The target is an Imm33-like domain-containing protein from Pseudomonadota.

Target sequence: MTDDPVAMRERQEAVCARYGLRAAEPEDMVAVAMSTLGKAPVYGTRVMLSEGRNVSWFFHCGEYSDADDFYQPLHVAHLSTFLPLVLPYLMLPAGARFIIDDTGYEDIWMDLPDNEASA

Starting minibinder sequence: SNLSIEEKREFFKRIAEAQIAVFKEEIEEAKRRGGKRDKLLIKELYEEIVIYYVMLGIVENFPEREDYISSFFRIALVVEEELKRR

Folding the sequences together gives this model.
Amino acid sequence: MTDDPVAMRERQEAVCARYGLRAAEPEDMVAVAMSTLGKAPVYGTRVMLSEGRNVSWFFHCGEYSDADDFYQPLHVAHLSTFLPLVLPYLMLPAGARFIIDDTGYEDIWMDLPDNEASA
Amino acid sequence: SNLSIEEKREFFKRIAEAQIAVFKEEIEEAKRRGGKRDKLLIKELYEEIVIYYVMLGIVENFPEREDYISSFFRIALVVEEELKRR
């Protein structure tokens, strides 16, 4: 399947605009729990990058696992092959989280900064 | 640094594995303490371990990404100094 890159960028920007968020380019690499592909729902979390780090996006499907090797790195360009459902959400800024599925369910929010006093 | 890309990769791998081991020790200590702040620390330490495993995956499977390897080498220099103070 071939998506129009201009249309996808417009979708990505529209998602950000719908929530009043400033669009932020993804890094070239994302983290995907490859063993979970094909399951539902699909979860995304974009973490804040500390200095020197270059992977902010973490995706998994279905059940989460604490296994050390749960996530694997993947070129963002390969998401269209392995997990195309997340493509419209890639421009959401650091702190974004989402739950989506292939029926059109969409839940997007920003993690509030939890200061250490409230945790 | 004057190190080759492969030397930077190997240095990062060694330091990352050492840091993960320290995080795992800290998790076990926090579990033994059992306090409320310790539960948050455990969550943060697991998140750090996962991030280090993703970085290890990058240096292992994407050797052409010298930009990432060099960035991770800089992280490893800082981490090595922190490990020496333990």

Every structure and outcome here comes from computer prediction, not from laboratory measurement.

Q: Binder Val50, in helix 2, rests against target Tyr71. With V50K, would the binder be predicted to hold the target more firmly?

A: No, far less firmly, and the mutant cannot be placed reliably on the target. A long, charged lysine probably suits this aromatic surface poorly compared with a compact, nonpolar valine.

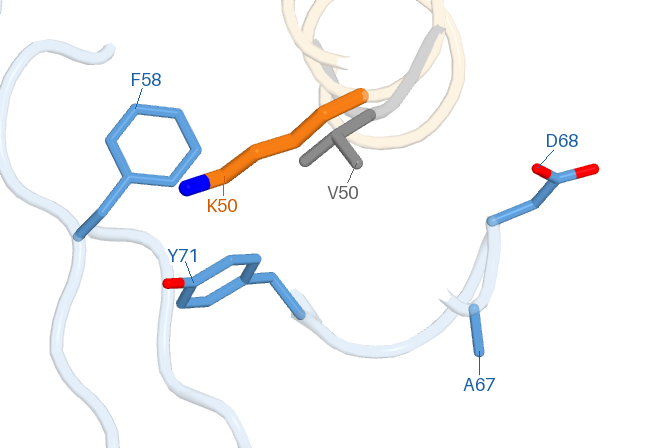
V50K laid onto the earlier pose, with the old side chain gray, the new one orange, and target Phe58, Ala67, Asp68 and Tyr71 blue. Each close-up shows one of several predicted models, with close polar atoms joined by dashes; some don't hold up in repeat predictions, and the text doesn't count them.

Q: Binder Ile75, in helix 3, lies against target Gly52 and Arg53. Is I75M predicted to be affinity-enhancing, affinity-reducing or affinity-neutral?

A: Strongly affinity-reducing. Methionine only grazes target Glu51, Gly52 and Arg53, and binder Ile49 loses contact with target Asp68. Branched isoleucine may fit this loop more snugly than a flexible chain does.

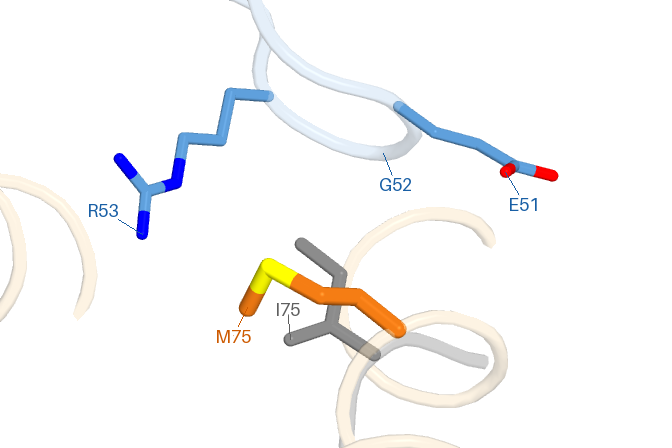
I75M beside target Glu51, Gly52 and Arg53.

Q: V50R puts arginine in place of the binder valine that meets target Tyr71. Is predicted binding weaker or stronger?

A: Much weaker, with no dependable bound arrangement. As with lysine, extra length and charge seem ill suited to this nonpolar contact, despite the nearby target Asp68.

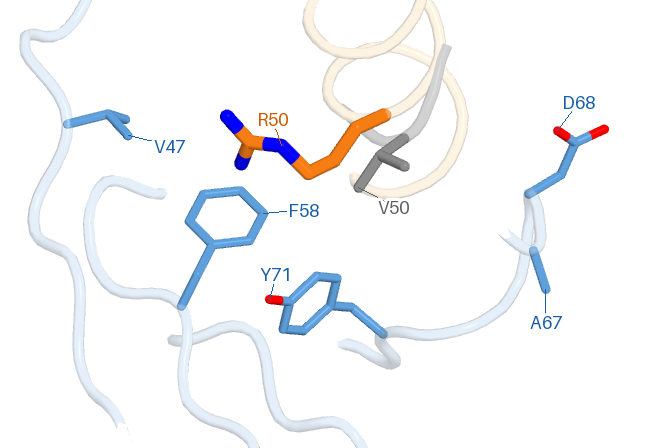
V50R laid onto the earlier pose, with target Val47, Phe58, Ala67, Asp68 and Tyr71.

Q: Phe62, in a binder loop, covers target Met29 and Pro73. Would F62Y give a firmer predicted hold?

A: No, a less firm one. Tyrosine keeps those partners and also reaches target His75, so the contacts do not explain the decline. The starting design remains the running best.

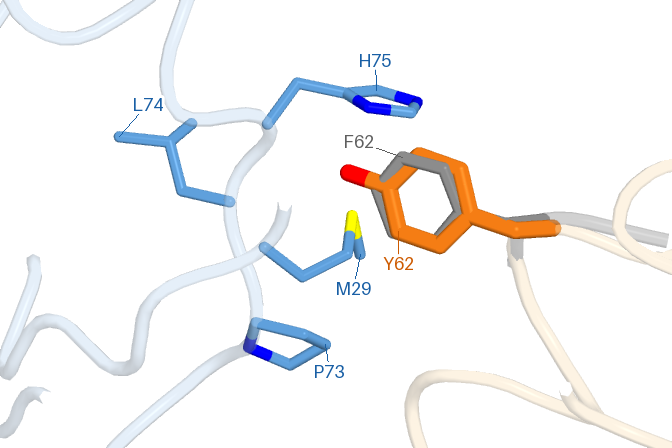
F62Y with target Met29, Pro73, Leu74 and His75.

Q: Binder Phe72, in helix 3, only brushes target Gly52 and Asn54. Categorise F72Y: does it enhance, reduce or preserve predicted affinity?

A: It greatly enhances it, and this mutant becomes the running best. Tyr72 lies against target Asn54 and hydrogen-bonds to it, while binder Tyr46 gains contact with target Asp66. The added hydroxyl probably turns a loose approach into a specific polar anchor.

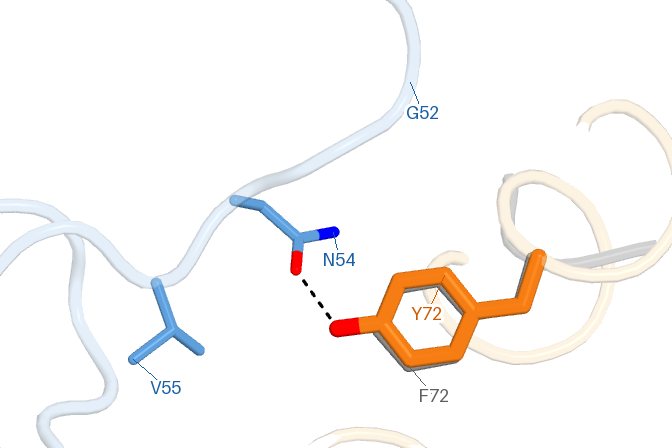
F72Y near target Gly52, Asn54 and Val55.

Q: Binder Glu48, in helix 2, forms a salt bridge with target Arg53. Weaker or stronger in the prediction: the binder with E48I?

A: Much weaker. Isoleucine finds no lasting partner on the target. The likely cost is the lost charge pairing, which a hydrocarbon side chain cannot replace.

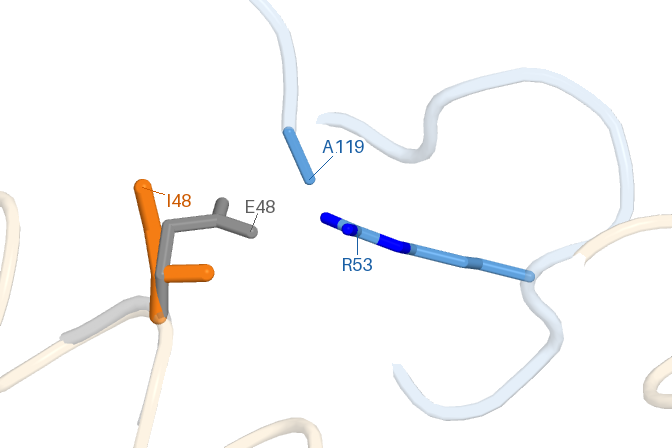
E48I with target Arg53 and Ala119.

Q: Binder Tyr52, in helix 2, makes glancing contact with target Arg53. Would the binder be expected to hold on more firmly with Y52S?

A: No, less firmly. Serine has no consistent target contact, and binder Ile75 no longer packs against Arg53. The large ring may help by supporting neighbouring interface residues.

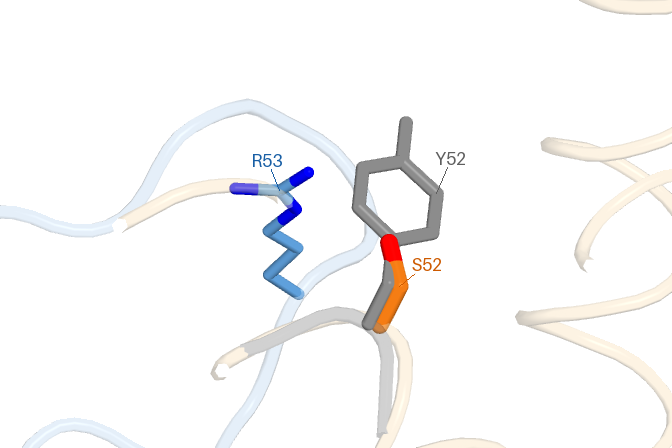
Y52S beside target Arg53.

Q: In the running best, which carries F72Y, binder Val50 meets target Asp68 and Tyr71. On this background, is V50K predicted to be affinity-enhancing, affinity-reducing or affinity-neutral?

A: Strongly affinity-reducing. The binder shifts, and Lys50 settles against target Asp107 and Trp109, forming a salt bridge with the aspartate. Binder Phe62, Tyr68 and Ile75 lose their respective contacts with target His75, Met29 and Arg53. The new charge pair apparently cannot repay the disrupted packing.

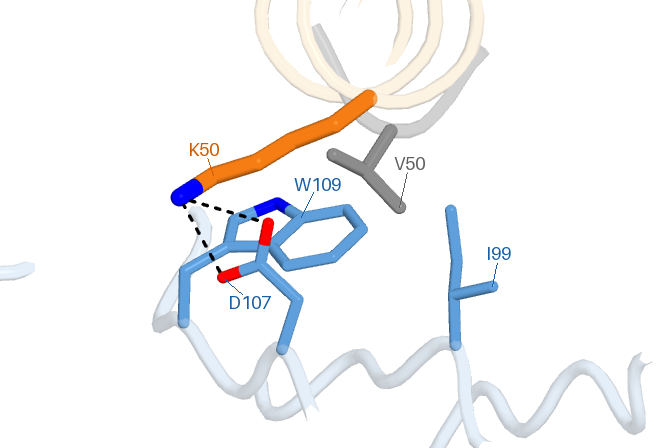
V50K with the old binder laid onto the new pose, near target Ile99, Asp107 and Trp109.

Q: Binder Glu47, in helix 2, has no persistent target contact. Does E47F make predicted binding weaker or stronger?

A: Stronger, and E47F joins F72Y in the running best. The new ring sits against target Val47 and Phe58, probably covering a hydrophobic patch that charged glutamate leaves unused.

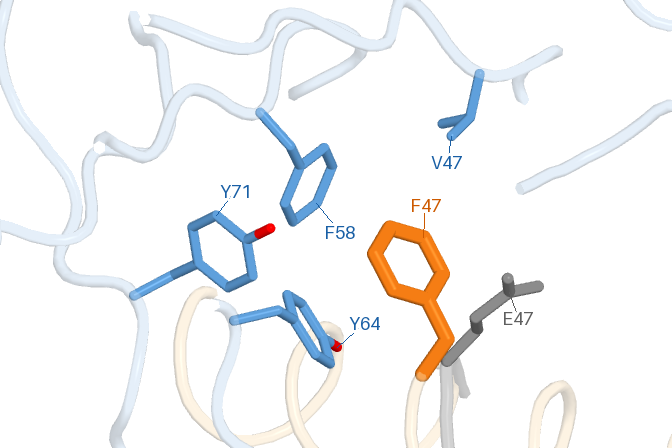
E47F with target Val47, Phe58, Tyr64 and Tyr71.

Q: Binder Tyr46, in helix 2, leans on target Asp66. Would Y46D tighten the predicted hold?

A: No, it loosens it greatly, and no trustworthy placement of the binder emerges. Aspartate removes the packing surface and would bring negative charge toward an acidic target loop, so repulsion is a plausible cause.

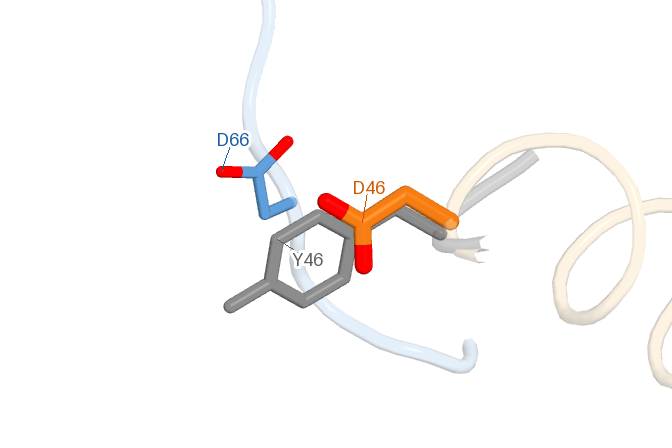
Y46D laid onto the earlier pose, beside target Asp66.

Q: Binder Phe62 now contacts target Met29, Pro73 and His75. Categorise the predicted effect of F62D: affinity-enhancing, affinity-reducing or affinity-neutral?

A: Affinity-reducing, by a wide margin, and where the binder sits becomes uncertain. A small, charged aspartate probably cannot stand in for a ring on this largely nonpolar patch.

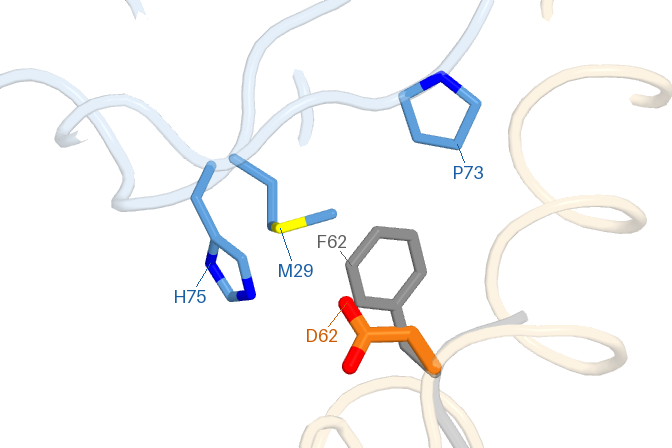
F62D laid onto the earlier pose, with target Met29, Pro73 and His75.

Q: Binder Lys36, in helix 2, makes no regular contact with the target. Weaker or stronger in the prediction: the binder with K36I?

A: Neither, so the mutation is not kept. Isoleucine also lacks a steady partner, which suggests that this position contributes little to the interface.

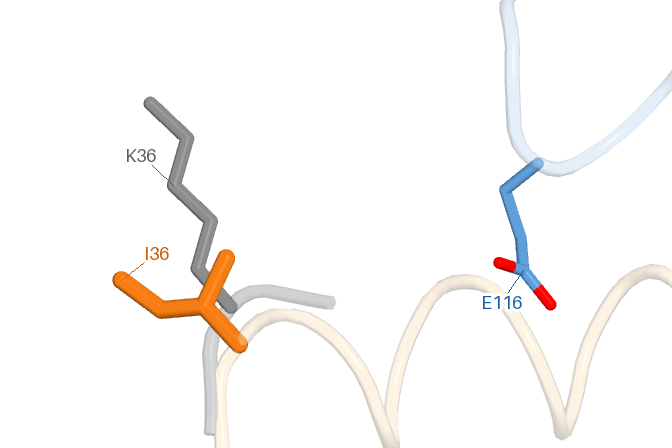
K36I with target Glu116.

Q: Binder Phe47 sits against target Val47 and Phe58. With F47Y, would the modelled binder hold on more firmly?

A: No, less firmly. Tyrosine keeps Val47 but loses Phe58, while binder Ile51 also loses Phe58 and binder Val54 parts from target Pro73. A hydroxyl may be awkward to accommodate in this hydrophobic patch, unsettling nearby packing.

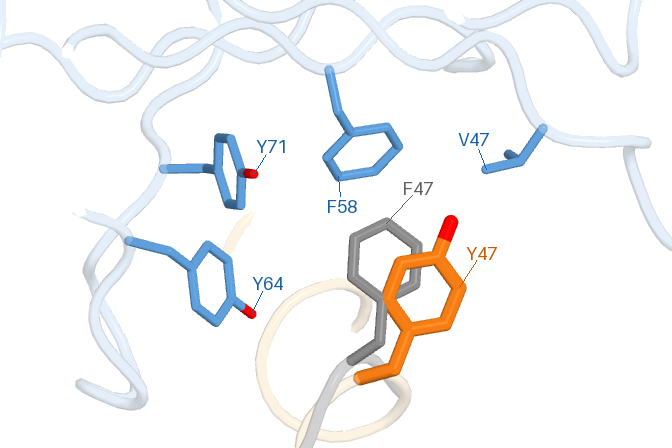
F47Y among target Val47, Phe58, Tyr64 and Tyr71.

Q: Binder Lys24, in helix 1, makes a salt bridge to target Asp68. Does K24Y enhance, reduce or preserve computed affinity?

A: It reduces it. Tyrosine hydrogen-bonds to Asp68, but binder Tyr46, Tyr53 and Val54 lose their respective contacts with target Asp66, Asp69 and Pro73. A neutral hydrogen bond seems a poor substitute for positive charge beside this acidic loop.

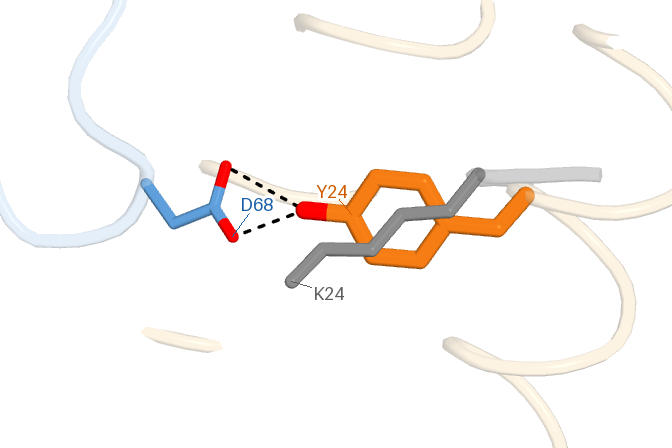
K24Y beside target Asp68.

Q: Binder Gly57, in helix 2, just skims target Pro73. Is predicted binding weaker or stronger with G57N?

A: Neither, and the running best keeps glycine. Asparagine rests against Pro73 and binder Tyr53 gains a hydrogen bond to target Asp68, but binder Val54 loses target Ala31 and Val55. The gains and losses may simply cancel.

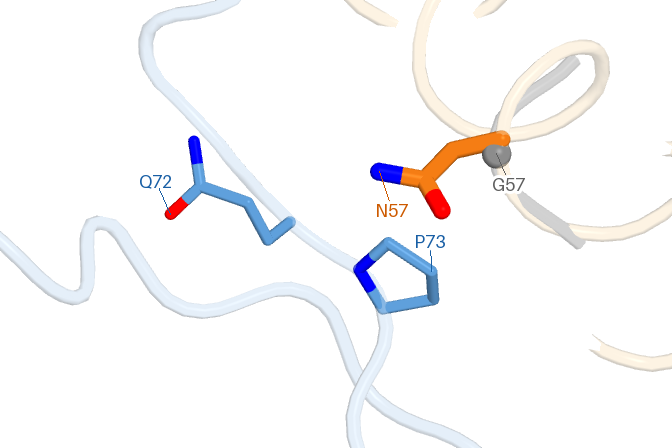
G57N near target Gln72 and Pro73.

Q: Binder Tyr53, in helix 2, lies across target Asp68 and Asp69. Would Y53E be expected to give a firmer hold?

A: No, a far less firm one. The binder docks differently, with Glu53 against target Arg53 and hydrogen-bonded to the backbone of target Asn54. Losing the ring and placing negative charge opposite the aspartates probably disfavours the original arrangement.

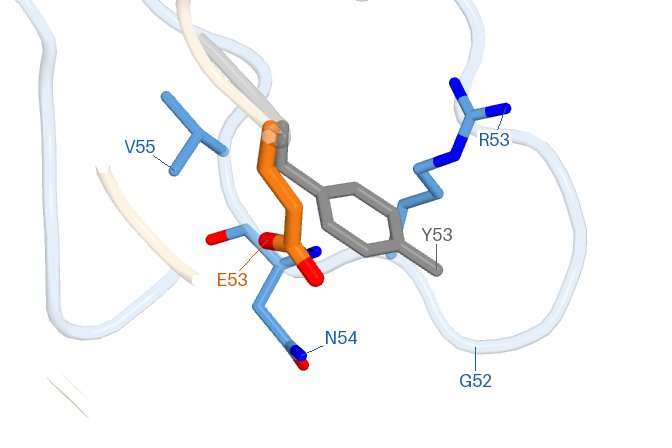
Y53E with the old binder laid onto the new pose, near target Gly52, Arg53, Asn54 and Val55.

Q: Y46L replaces the binder tyrosine that leans on target Asp66 with leucine. Is it predicted to be affinity-enhancing, affinity-reducing or affinity-neutral?

A: Affinity-neutral, and it is not carried forward. Leucine still meets Asp66, and binder Val50 gains contact with target Phe58. Together with Y46D, this suggests that the position needs uncharged bulk more than an aromatic ring.

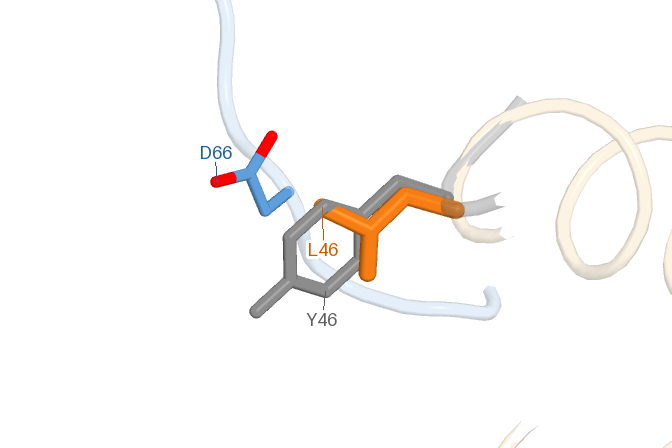
Y46L beside target Asp66.

The best design overall carries E47F and F72Y. It ranks far above the starting design in predicted binding, and its interface is modelled with confidence.

Final sequence: SNLSIEEKREFFKRIAEAQIAVFKEEIEEAKRRGGKRDKLLIKELYFEIVIYYVMLGIVENFPEREDYISSYFRIALVVEEELKRR

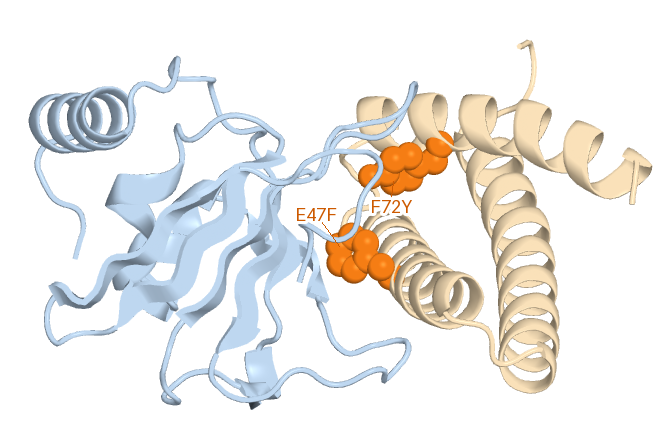
The whole final complex, with the target pale blue, the binder pale orange, and the E47F and F72Y side chains as orange spheres.

The predictions favour a binder that lays nonpolar side chains over the target's hydrophobic surface. In binder helix 2, that means phenylalanine at 47 for target Val47 and Phe58, and compact valine at 50 for target Tyr71. Binder Phe62 suits target Met29, Pro73 and His75, and binder Ile75 suits target Gly52 and Arg53. Binder Ile49, Ile51, Val54, Ile58 and Tyr68 add to the modelled packing, although no mutant tests them.

Around that core, the predictions favour polar groups with matching partners: binder Tyr72 hydrogen-bonded to target Asn54, binder Glu48 paired with target Arg53, and binder Lys24 paired with target Asp68. They also favour uncharged bulk facing the acidic loop, with tyrosine or leucine at binder position 46 and tyrosine at 53, and they prefer tyrosine to serine at 52.

The binder changes to avoid, by these predictions, are long positive side chains at 50, acidic ones at 46, 53 or 62, methionine at 75, and loss of the salt bridges from 24 and 48. Adding a hydroxyl to phenylalanine is favoured at 72, where it finds a hydrogen-bond partner, and disfavoured at 47 and 62, where the ring faces mostly nonpolar surface.